# Mutations in a nanobody designed against a bacterial WbqC family protein

Target, a bacterial WbqC family protein: MKIISHPLYLAPVPLYTKLYSGTALVIDAQSPFVKQTFRSRAVIATESGTQSLNIPVVHDGGRTAMRDVRISEHGNWRHQHWNALVSAYRKSPFFEYYADDFAHFYEERDGFLLDFNLRLHNVICELLGLEREATVITEGNIDTADACDLRHIAEPKALKALTEQPQPYYQVFARRNGFIPNLSVLDLLFNMGPEGLITLRESCL

Starting nanobody binder, numbered sequentially along the chain: QVQLVESGGALVQPGGSLRLSCAASGFTLSNANMRWYRQAPGKEREWVAGMIGNGGGPSYEDSVKGRFTISRDDARNTVYLQMNSLKPEDTAVYYCNVSRRYYYWGQGTQVTVSS

Here is the predicted structure of the unmutated complex.
């Protein structure tokens, strides 16, 4: 079964739960950018709860297709995001083993949000052992027949309204905060490492 | 080991043509996001053209649209940039970039448009 998604930044765990049960990924890169969605926002754990990491983009006034969205290099967002990830996950069991796979994303300039999001996704899939054939659609119709369309989870409200109960897994701050579902998949990866794949499988049941 | 090797840069007169090549090894191009960038002296690197994944058509920066054509030959694992009607402002080092699991750059090839 094909899984259809927008190209999300450090996407929430539910995308990867469905990707585990799927056979292929279809990325909708032709639909417009929408502010305040997981296209440019990731949610990670903190000692006191959660934090949003937002990628600034160059154009925000018109209907710009995701394939054309440029990352703004104003400010120091790369340094801020990396510092937030280090602060959140430095004490997690697997952060030290994976840090070098991610650090360079926050040191190098990408021109396009699509490329940045997909590169991160591909590294995450490799590290989880969850590689699926991906097709990026930049124009034309997207065939939804016999597919699981997850494009709605790009919206934080729609993600929060999911009725499926995620499988809990170890989180470094759970003693303080309890288990927080549906965070960035990096939360799963840094806390569970290779066993994150087992968590994804159990969440499909 | 992933490598990108650009070639085809040269000195050419205004109005001339060049074809740049980017040969890839260590991975298959067919599903990769391929982009050409260029960097003129003293300027920031800028995007020129792209061919994204196996479902998208080519795209171009406005100043090169109609003059440049990106294409790929999957059998040779190579992407091309055909540059026609070259102008002095096209003078730059041209870089091939591939985005798949990691972000890879070639070494660049110099294009100089001058009489």
């Amino acid at each position: 079964m094909k899984i259809i998604s927008h190209p999300l930044y450090l996407a929430p765990v539910p995308l990867y739960t469905k990707l585990y049960s799927g056979t292929a990924l279809v990325i909708d890169a032709q639909s417009p950018f929408v502010k305040q969605t997981f296209r440019s926002r990731a949610v990670i754990a903190t000692e006191s709860g959660t934090q949003s990491l937002n990628i600034p983009v160059v154009h925000d006034g018109g209907r710009t297709a995701m394939r054309d969205v440029r990352i703004s290099e104003h400010g120091n967002w790369r340094h801020q995001h990396w510092n937030a990830l280090v602060s959140a996950y430095r004490k997690s069991p697997f952060f030290e083993y994976y840090a070098d796979d991610f650090a360079h994303f926050y040191e190098e300039r990408d021109g396009f949000l699509l490329d940045f999001n997909l590169r991160l996704h591909n590294v995450i899939c490799e590290l989880l052992g969850l590689e699926r054939e991906a097709t990026v659609i930049t124009e034309g119709n997207i065939d939804t027949a016999d597919a699981c369309d997850l494009r709605h989870i790009a919206e934080p409200k729609a993600l929060k309204a999911l009725t499926e109960q995620p499988q809990p897994y170890y989180q470094v701050f759970a003693r303080r905060n309890g288990f927080i579902p549906n965070l960035s998949v990096l939360d799963l990866l840094f806390n569970m490492g290779p066993e994150g794949l087992i968590t994804l499988r159990e969440s499909c049941l | 080991q992933v490598q990108l090797v650009e070639s085809g840069g040269a000195l050419v007169q205004p109005g001339g043509s060049l074809r740049l090549s980017c040969a890839a090894s260590g991975f298959t191009l067919s599903n990769a996001n391929m982009r050409w960038y260029r960097q003129a002296p003293g300027k920031e690197r800028e995007w020129v053209a792209g061919m994204i994944g196996n479902g998208g058509g080519p795209s171009y920066e406005d100043s090169v649209k109609g003059r440049f054509t990106i294409s790929r030959d999957d059998a040779r694992n190579t992407v091309y940039l055909q540059m026609n009607s070259l102008k002095p402002e096209d003078t730059a080092v041209y870089y091939c970039n591939v985005s798949r699991r990691y972000y890879y750059w070639g070494q660049g090839t110099q294009v100089t448009v001058s009489s």

All structures and binding outcomes described here were computed, not measured.

## Gly55 to Asp and Tyr103 to Ser

Binder Gly55 (CDR2) grazed target Val136 and Thr138, and binder Tyr103 (CDR3) packed against target Asp110 and Arg119. Placed in the starting design, the mutations shifted predicted binding very favorably, and both were kept. Asp55 hydrogen-bonded to target Thr138 and Glu139, while Ser103 retained only the Arg119 contact. Binder Asn54 also gained hydrogen bonds to the target Val136 backbone, so firmer CDR2 anchoring may have contributed.

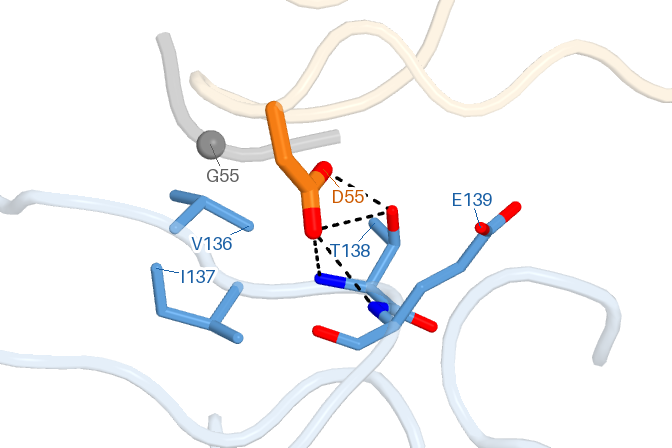
Gly55 to Asp near target Val136 to Glu139, with the old side chain gray, the new one orange and target residues blue. The close-ups each come from a single predicted structure, whose polar contacts are dashed; a bond that most other predictions lack is treated as absent in the text.

## Asn31 to Lys and Asn54 to Ser

Binder Asn31 (CDR1) hydrogen-bonded to target Glu133, and Asn54 to target Val136. After these mutations, the binder was predicted to bind more loosely than the best design so far, and neither was kept. Lys31 formed a salt bridge with Glu133, but Ser54 only brushed target Thr135. The lost Val136 bonds may have outweighed the new charge pair.

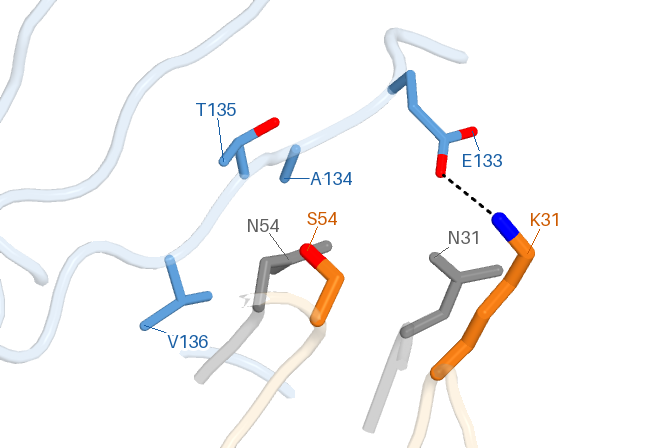
Asn31 to Lys and Asn54 to Ser near target Glu133 to Val136.

## Ser99 to Tyr and Arg100 to Tyr

In CDR3, Ser99 packed against target Asp115 and Arg119, while Arg100 lightly touched target Arg119, Asn122 and Glu133. Carrying two tyrosines, the binder was severely impaired in predicted binding and was discarded. It could not be placed with confidence, possibly because a ring crowded the space that the small Ser99 had filled.

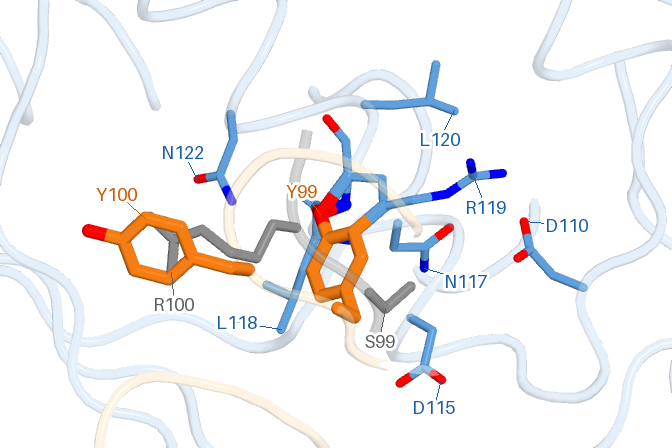
Ser99 to Tyr and Arg100 to Tyr near target Asp115, Arg119 and Asn122.

## Asn33 to Ile and Arg35 to Glu

In CDR1, Asn33 hydrogen-bonded to target Asp115, and Arg35 formed a salt bridge with it while packing on target Phe112. The modelled interface after these mutations was far less stable, and both were dropped. No reliable pose emerged. Glu35 would put a negative charge beside Asp115, making repulsion a likely cause.

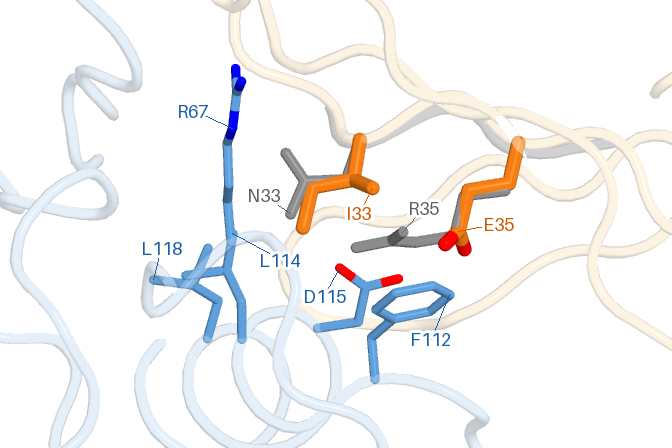
Asn33 to Ile and Arg35 to Glu, laid onto the earlier pose, near target Phe112 and Asp115.

## Asn31 to Arg and Tyr102 to His

Binder Asn31 hydrogen-bonded to target Glu133, and Tyr102 (CDR3) rested on target His104. These mutations shifted predicted binding very unfavorably and were not retained. His102 hydrogen-bonded to target His104 and Glu108, but Arg31 scarcely reached Glu133, and binder Asn54 lost its bonds to target Val136. Those losses may have exceeded the gains.

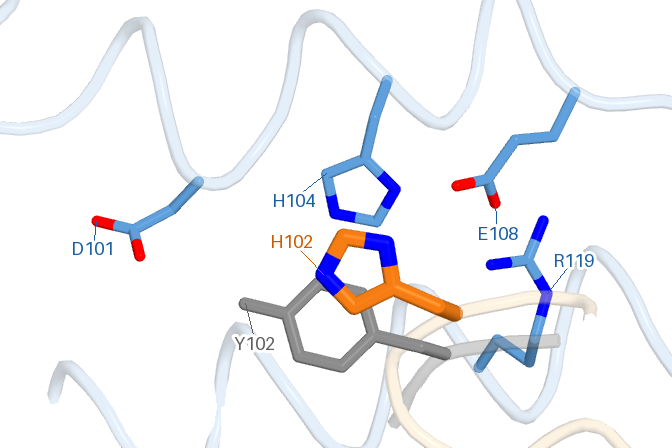
Tyr102 to His near target His104 and Glu108.

## Asn33 to Ile and Tyr102 to His

Binder Asn33 donated a hydrogen bond to target Asp115, and Tyr102 lay against target His104. With this pair mutated, the binder was expected to bind more loosely, so the best design so far stood. Ile33 packed on target Asp115 and Leu118, but His102 made only glancing contacts and binder Asn54 again released target Val136. The new packing apparently did not compensate.

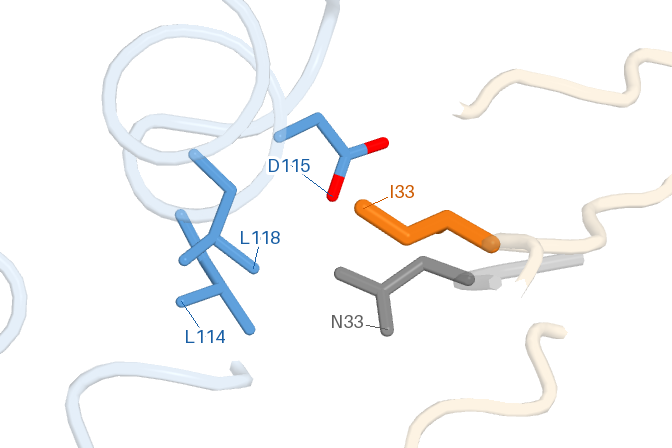
Asn33 to Ile near target Leu114, Asp115 and Leu118.

## Asn33 to Ile and Arg100 to Tyr

Binder Asn33 was bonded to target Asp115, whereas Arg100 only skimmed target Arg119, Asn122 and Glu133. Carrying both mutations, the binder was improved in predicted binding and became the best design so far. Ile33 packed on target Asp115 and Leu118, Tyr100 packed on and made a backbone hydrogen bond to Asn122, and binder Arg101 gained a salt bridge with target Glu131. These gains plausibly outweighed contacts lost by binder Asn31 and Asn54. Both mutations had appeared in poorer variants, so their partners evidently mattered.

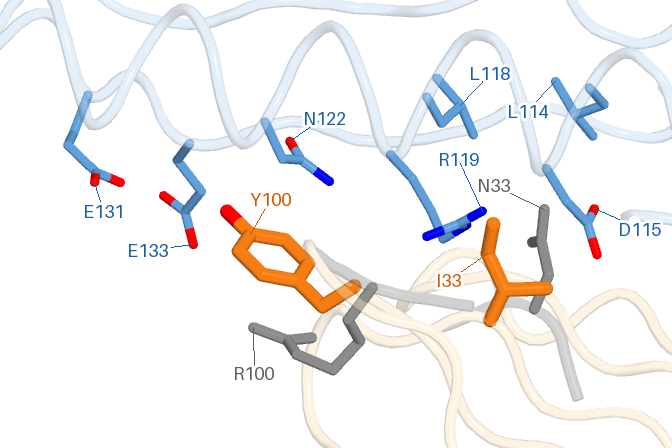
Asn33 to Ile and Arg100 to Tyr near target Asp115, Leu118 and Asn122.

## Asp55 to Pro and Tyr100 to Asn

Binder Asp55 now packed on target Thr135, and Tyr100 on target Asn122. The mutated interface was predicted to be less stable, and the variant was set aside. Pro55 made no lasting contact and Asn100 only grazed target Arg119 and Asn122, so both loops probably lost support.

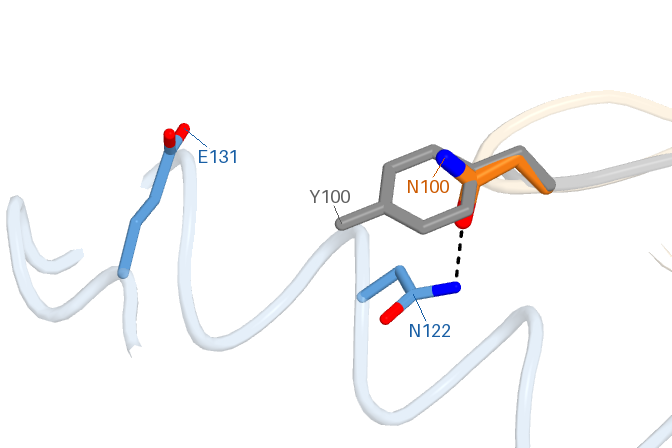
Tyr100 to Asn near target Asn122 and Glu131.

## Arg101 to His and Tyr102 to Gln

In CDR3, Arg101 lay along target Asn122 and Val123 and formed salt bridges with Glu126 and Glu131, while Tyr102 contacted target His104. The mutations shifted computed binding sharply for the worse and were rejected. His101 hydrogen-bonded to Glu126 but made neither salt bridge, and Gln102 hardly met His104. Histidine, shorter and mostly neutral, probably could not bridge both glutamates.

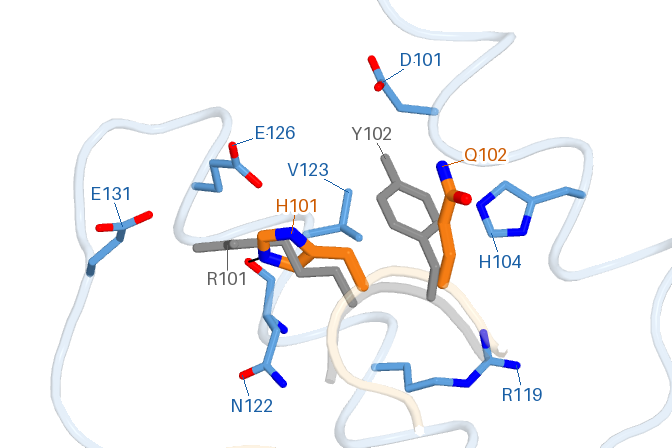
Arg101 to His and Tyr102 to Gln near target His104, Glu126 and Glu131.

## Arg35 to Leu and Ser103 to Asn

Binder Arg35 engaged target Phe112 and Asp115, and Ser103 packed on target Arg119. After these mutations, the binder was predicted to bind far more loosely, and neither was kept. Its placement was uncertain. Leucine, like glutamate, cannot donate a side-chain hydrogen bond to Asp115, which may explain the loss.

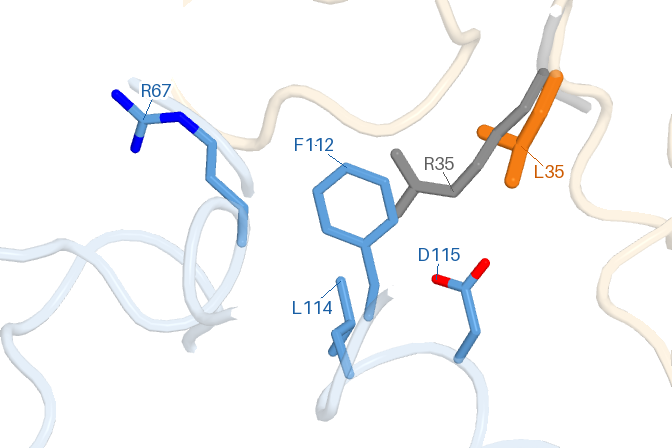
Arg35 to Leu, laid onto the earlier pose, near target Phe112 and Asp115.

## Ile33 to His and Asn54 to Leu

Binder Ile33 packed on target Asp115 and Leu118, while Asn54 no longer had a consistent partner. Carrying these mutations, the binder was impaired in modelled binding and was not pursued. His33 retained the packing, reached target Leu114 and hydrogen-bonded to Asp115, while Leu54 stayed unengaged. The contacts did not explain the decline.

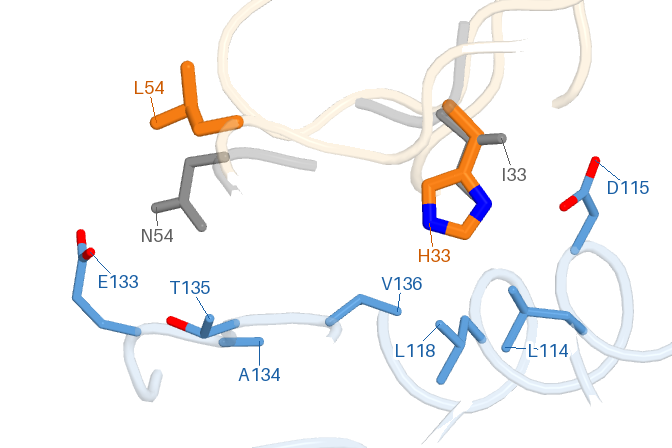
Ile33 to His and Asn54 to Leu near target Asp115, Leu118 and Val136.

## Asn31 to Lys and Tyr102 to Thr

Binder Asn31 now only brushed target Ala134, and Tyr102 packed on target His104. The interface after these mutations was computed to be more stable, and both were carried forward. Lys31 formed a salt bridge with target Glu133, while Thr102 merely grazed target Arg119. The bridge may have helped, although it had not sufficed alongside Ser54, when Asn31 and Asn54 both had hydrogen bonds to lose.

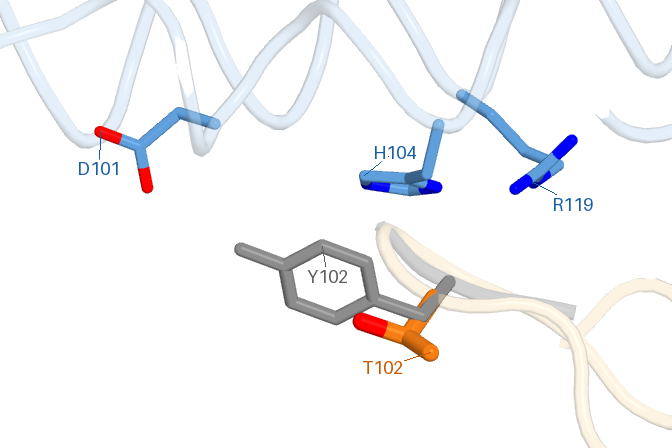
Tyr102 to Thr near target His104 and Arg119.

## Tyr100 to Leu and Thr102 to Arg

Binder Tyr100 packed on target Asn122, and Thr102 lightly touched target Arg119. Placed in the best design so far, the mutations shifted predicted binding very unfavorably and were dropped. Arg102 reached target His104, but Leu100 only skimmed Asn122, and binder Arg101 lost its bridge to target Glu131. Removing the ring may have loosened CDR3.

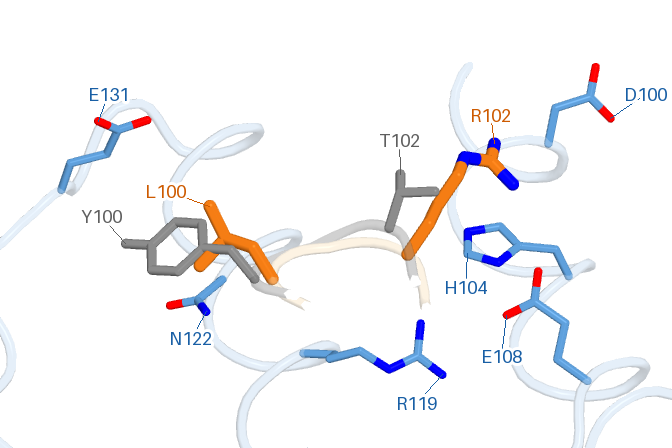
Tyr100 to Leu and Thr102 to Arg near target His104, Asn122 and Glu131.

## Ser99 to Ile and Ser103 to Thr

Binder Ser99 packed on target Arg119, and Ser103 grazed target Glu108 and Arg119. After these mutations, the binder was expected to bind much more loosely and was discarded. The pose moved, with Ile99 meeting target Leu118 and Val136 and Thr103 still brushing Arg119. Backbone hydrogen bonds to target Asn122 and Thr138 were lost, suggesting that isoleucine was too bulky for the earlier fit.

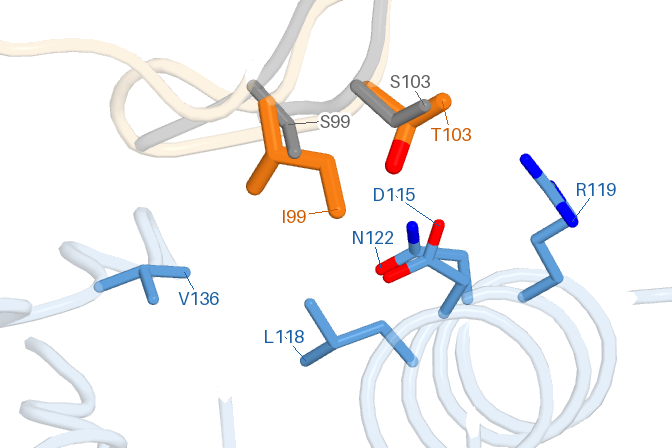
Ser99 to Ile and Ser103 to Thr, with the old binder laid onto the new pose, near target Leu118, Arg119 and Val136.

## Arg35 to His and Tyr100 to Phe

Binder Arg35 paired with target Asp115 beside Phe112, and Tyr100 lay on target Asn122. Carrying both mutations, the binder was essentially unchanged in predicted binding, and the best design so far was retained. His35 packed on Phe112 and hydrogen-bonded to Asp115, and Phe100 preserved the Asn122 contacts, although binder Arg101 lost its bridge to target Glu131. A donor at 35 and a ring at 100 seemed sufficient.

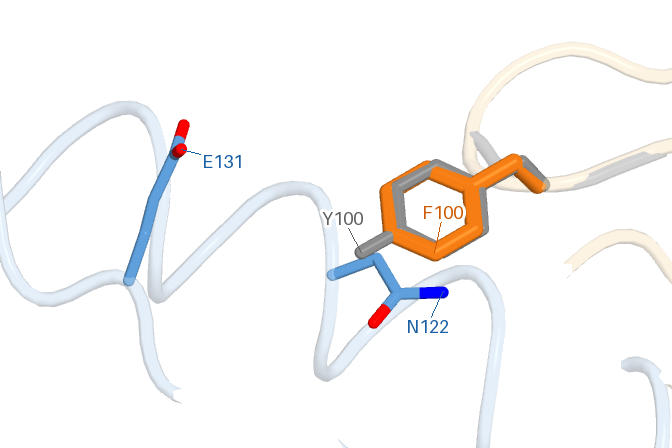
Tyr100 to Phe near target Asn122 and Glu131.

## Ile33 to Ser and Ser99 to Phe

Binder Ile33 packed on target Asp115 and Leu118, and Ser99 on target Arg119. The interface after these mutations was predicted to be far less stable, and neither was kept. No dependable pose was found. Crowding at 99 again offered an explanation, though reduced packing at 33 may have contributed.

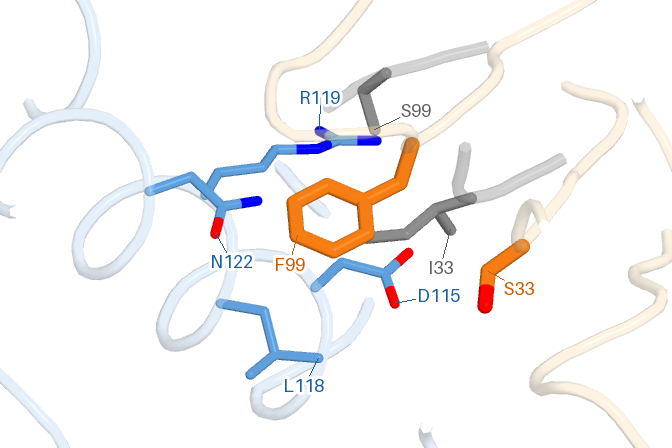
Ile33 to Ser and Ser99 to Phe near target Asp115, Leu118 and Arg119.

## Overall best design and the target's preferences

The best design carried Asn31 to Lys, Asn33 to Ile, Gly55 to Asp, Arg100 to Tyr, Tyr102 to Thr and Tyr103 to Ser. Its interface was confidently modelled, and its predicted binding far exceeded that of the start.

Final sequence: QVQLVESGGALVQPGGSLRLSCAASGFTLSKAIMRWYRQAPGKEREWVAGMIGNDGGPSYEDSVKGRFTISRDDARNTVYLQMNSLKPEDTAVYYCNVSYRTSYWGQGTQVTVSS

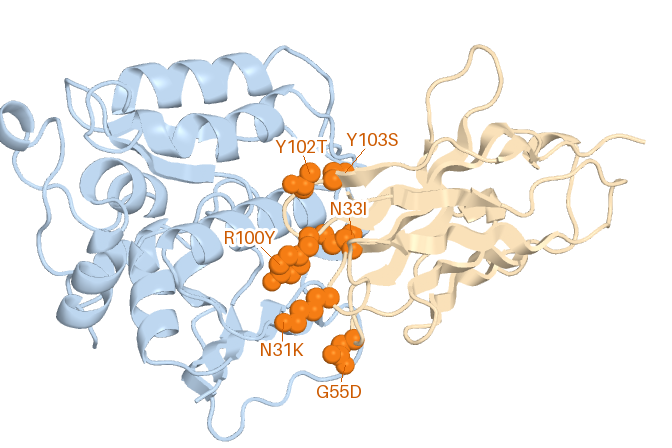
The final complex, with the target pale blue, the binder pale orange and side chains that differ from the start as orange spheres.

Because mutations were always paired, individual preferences remained inferences. Along the target helix from Leu114 to Glu126, the predictions favored Arg or His at binder position 35 to bond with Asp115, Ile33 against Leu118, a small Ser99 beside Arg119, and an aromatic ring at 100 on Asn122. They also favored positive charges facing target glutamates: Arg101 for Glu126 and Glu131, and Lys31 for Glu133.

Around this core, binder Trp47 covered target Phe112, binder Ile52 packed on target Leu114 and Val136, and binder Asp55, Gly56 and Gly57 lay along target Thr135 to Thr138, the glycines through backbone hydrogen bonds. Small polar residues sufficed at binder positions 102 and 103. The predictions disfavored variants with bulk at 99, an acidic or aliphatic residue at 35, Leu or Asn at 100, or histidine in place of Arg101.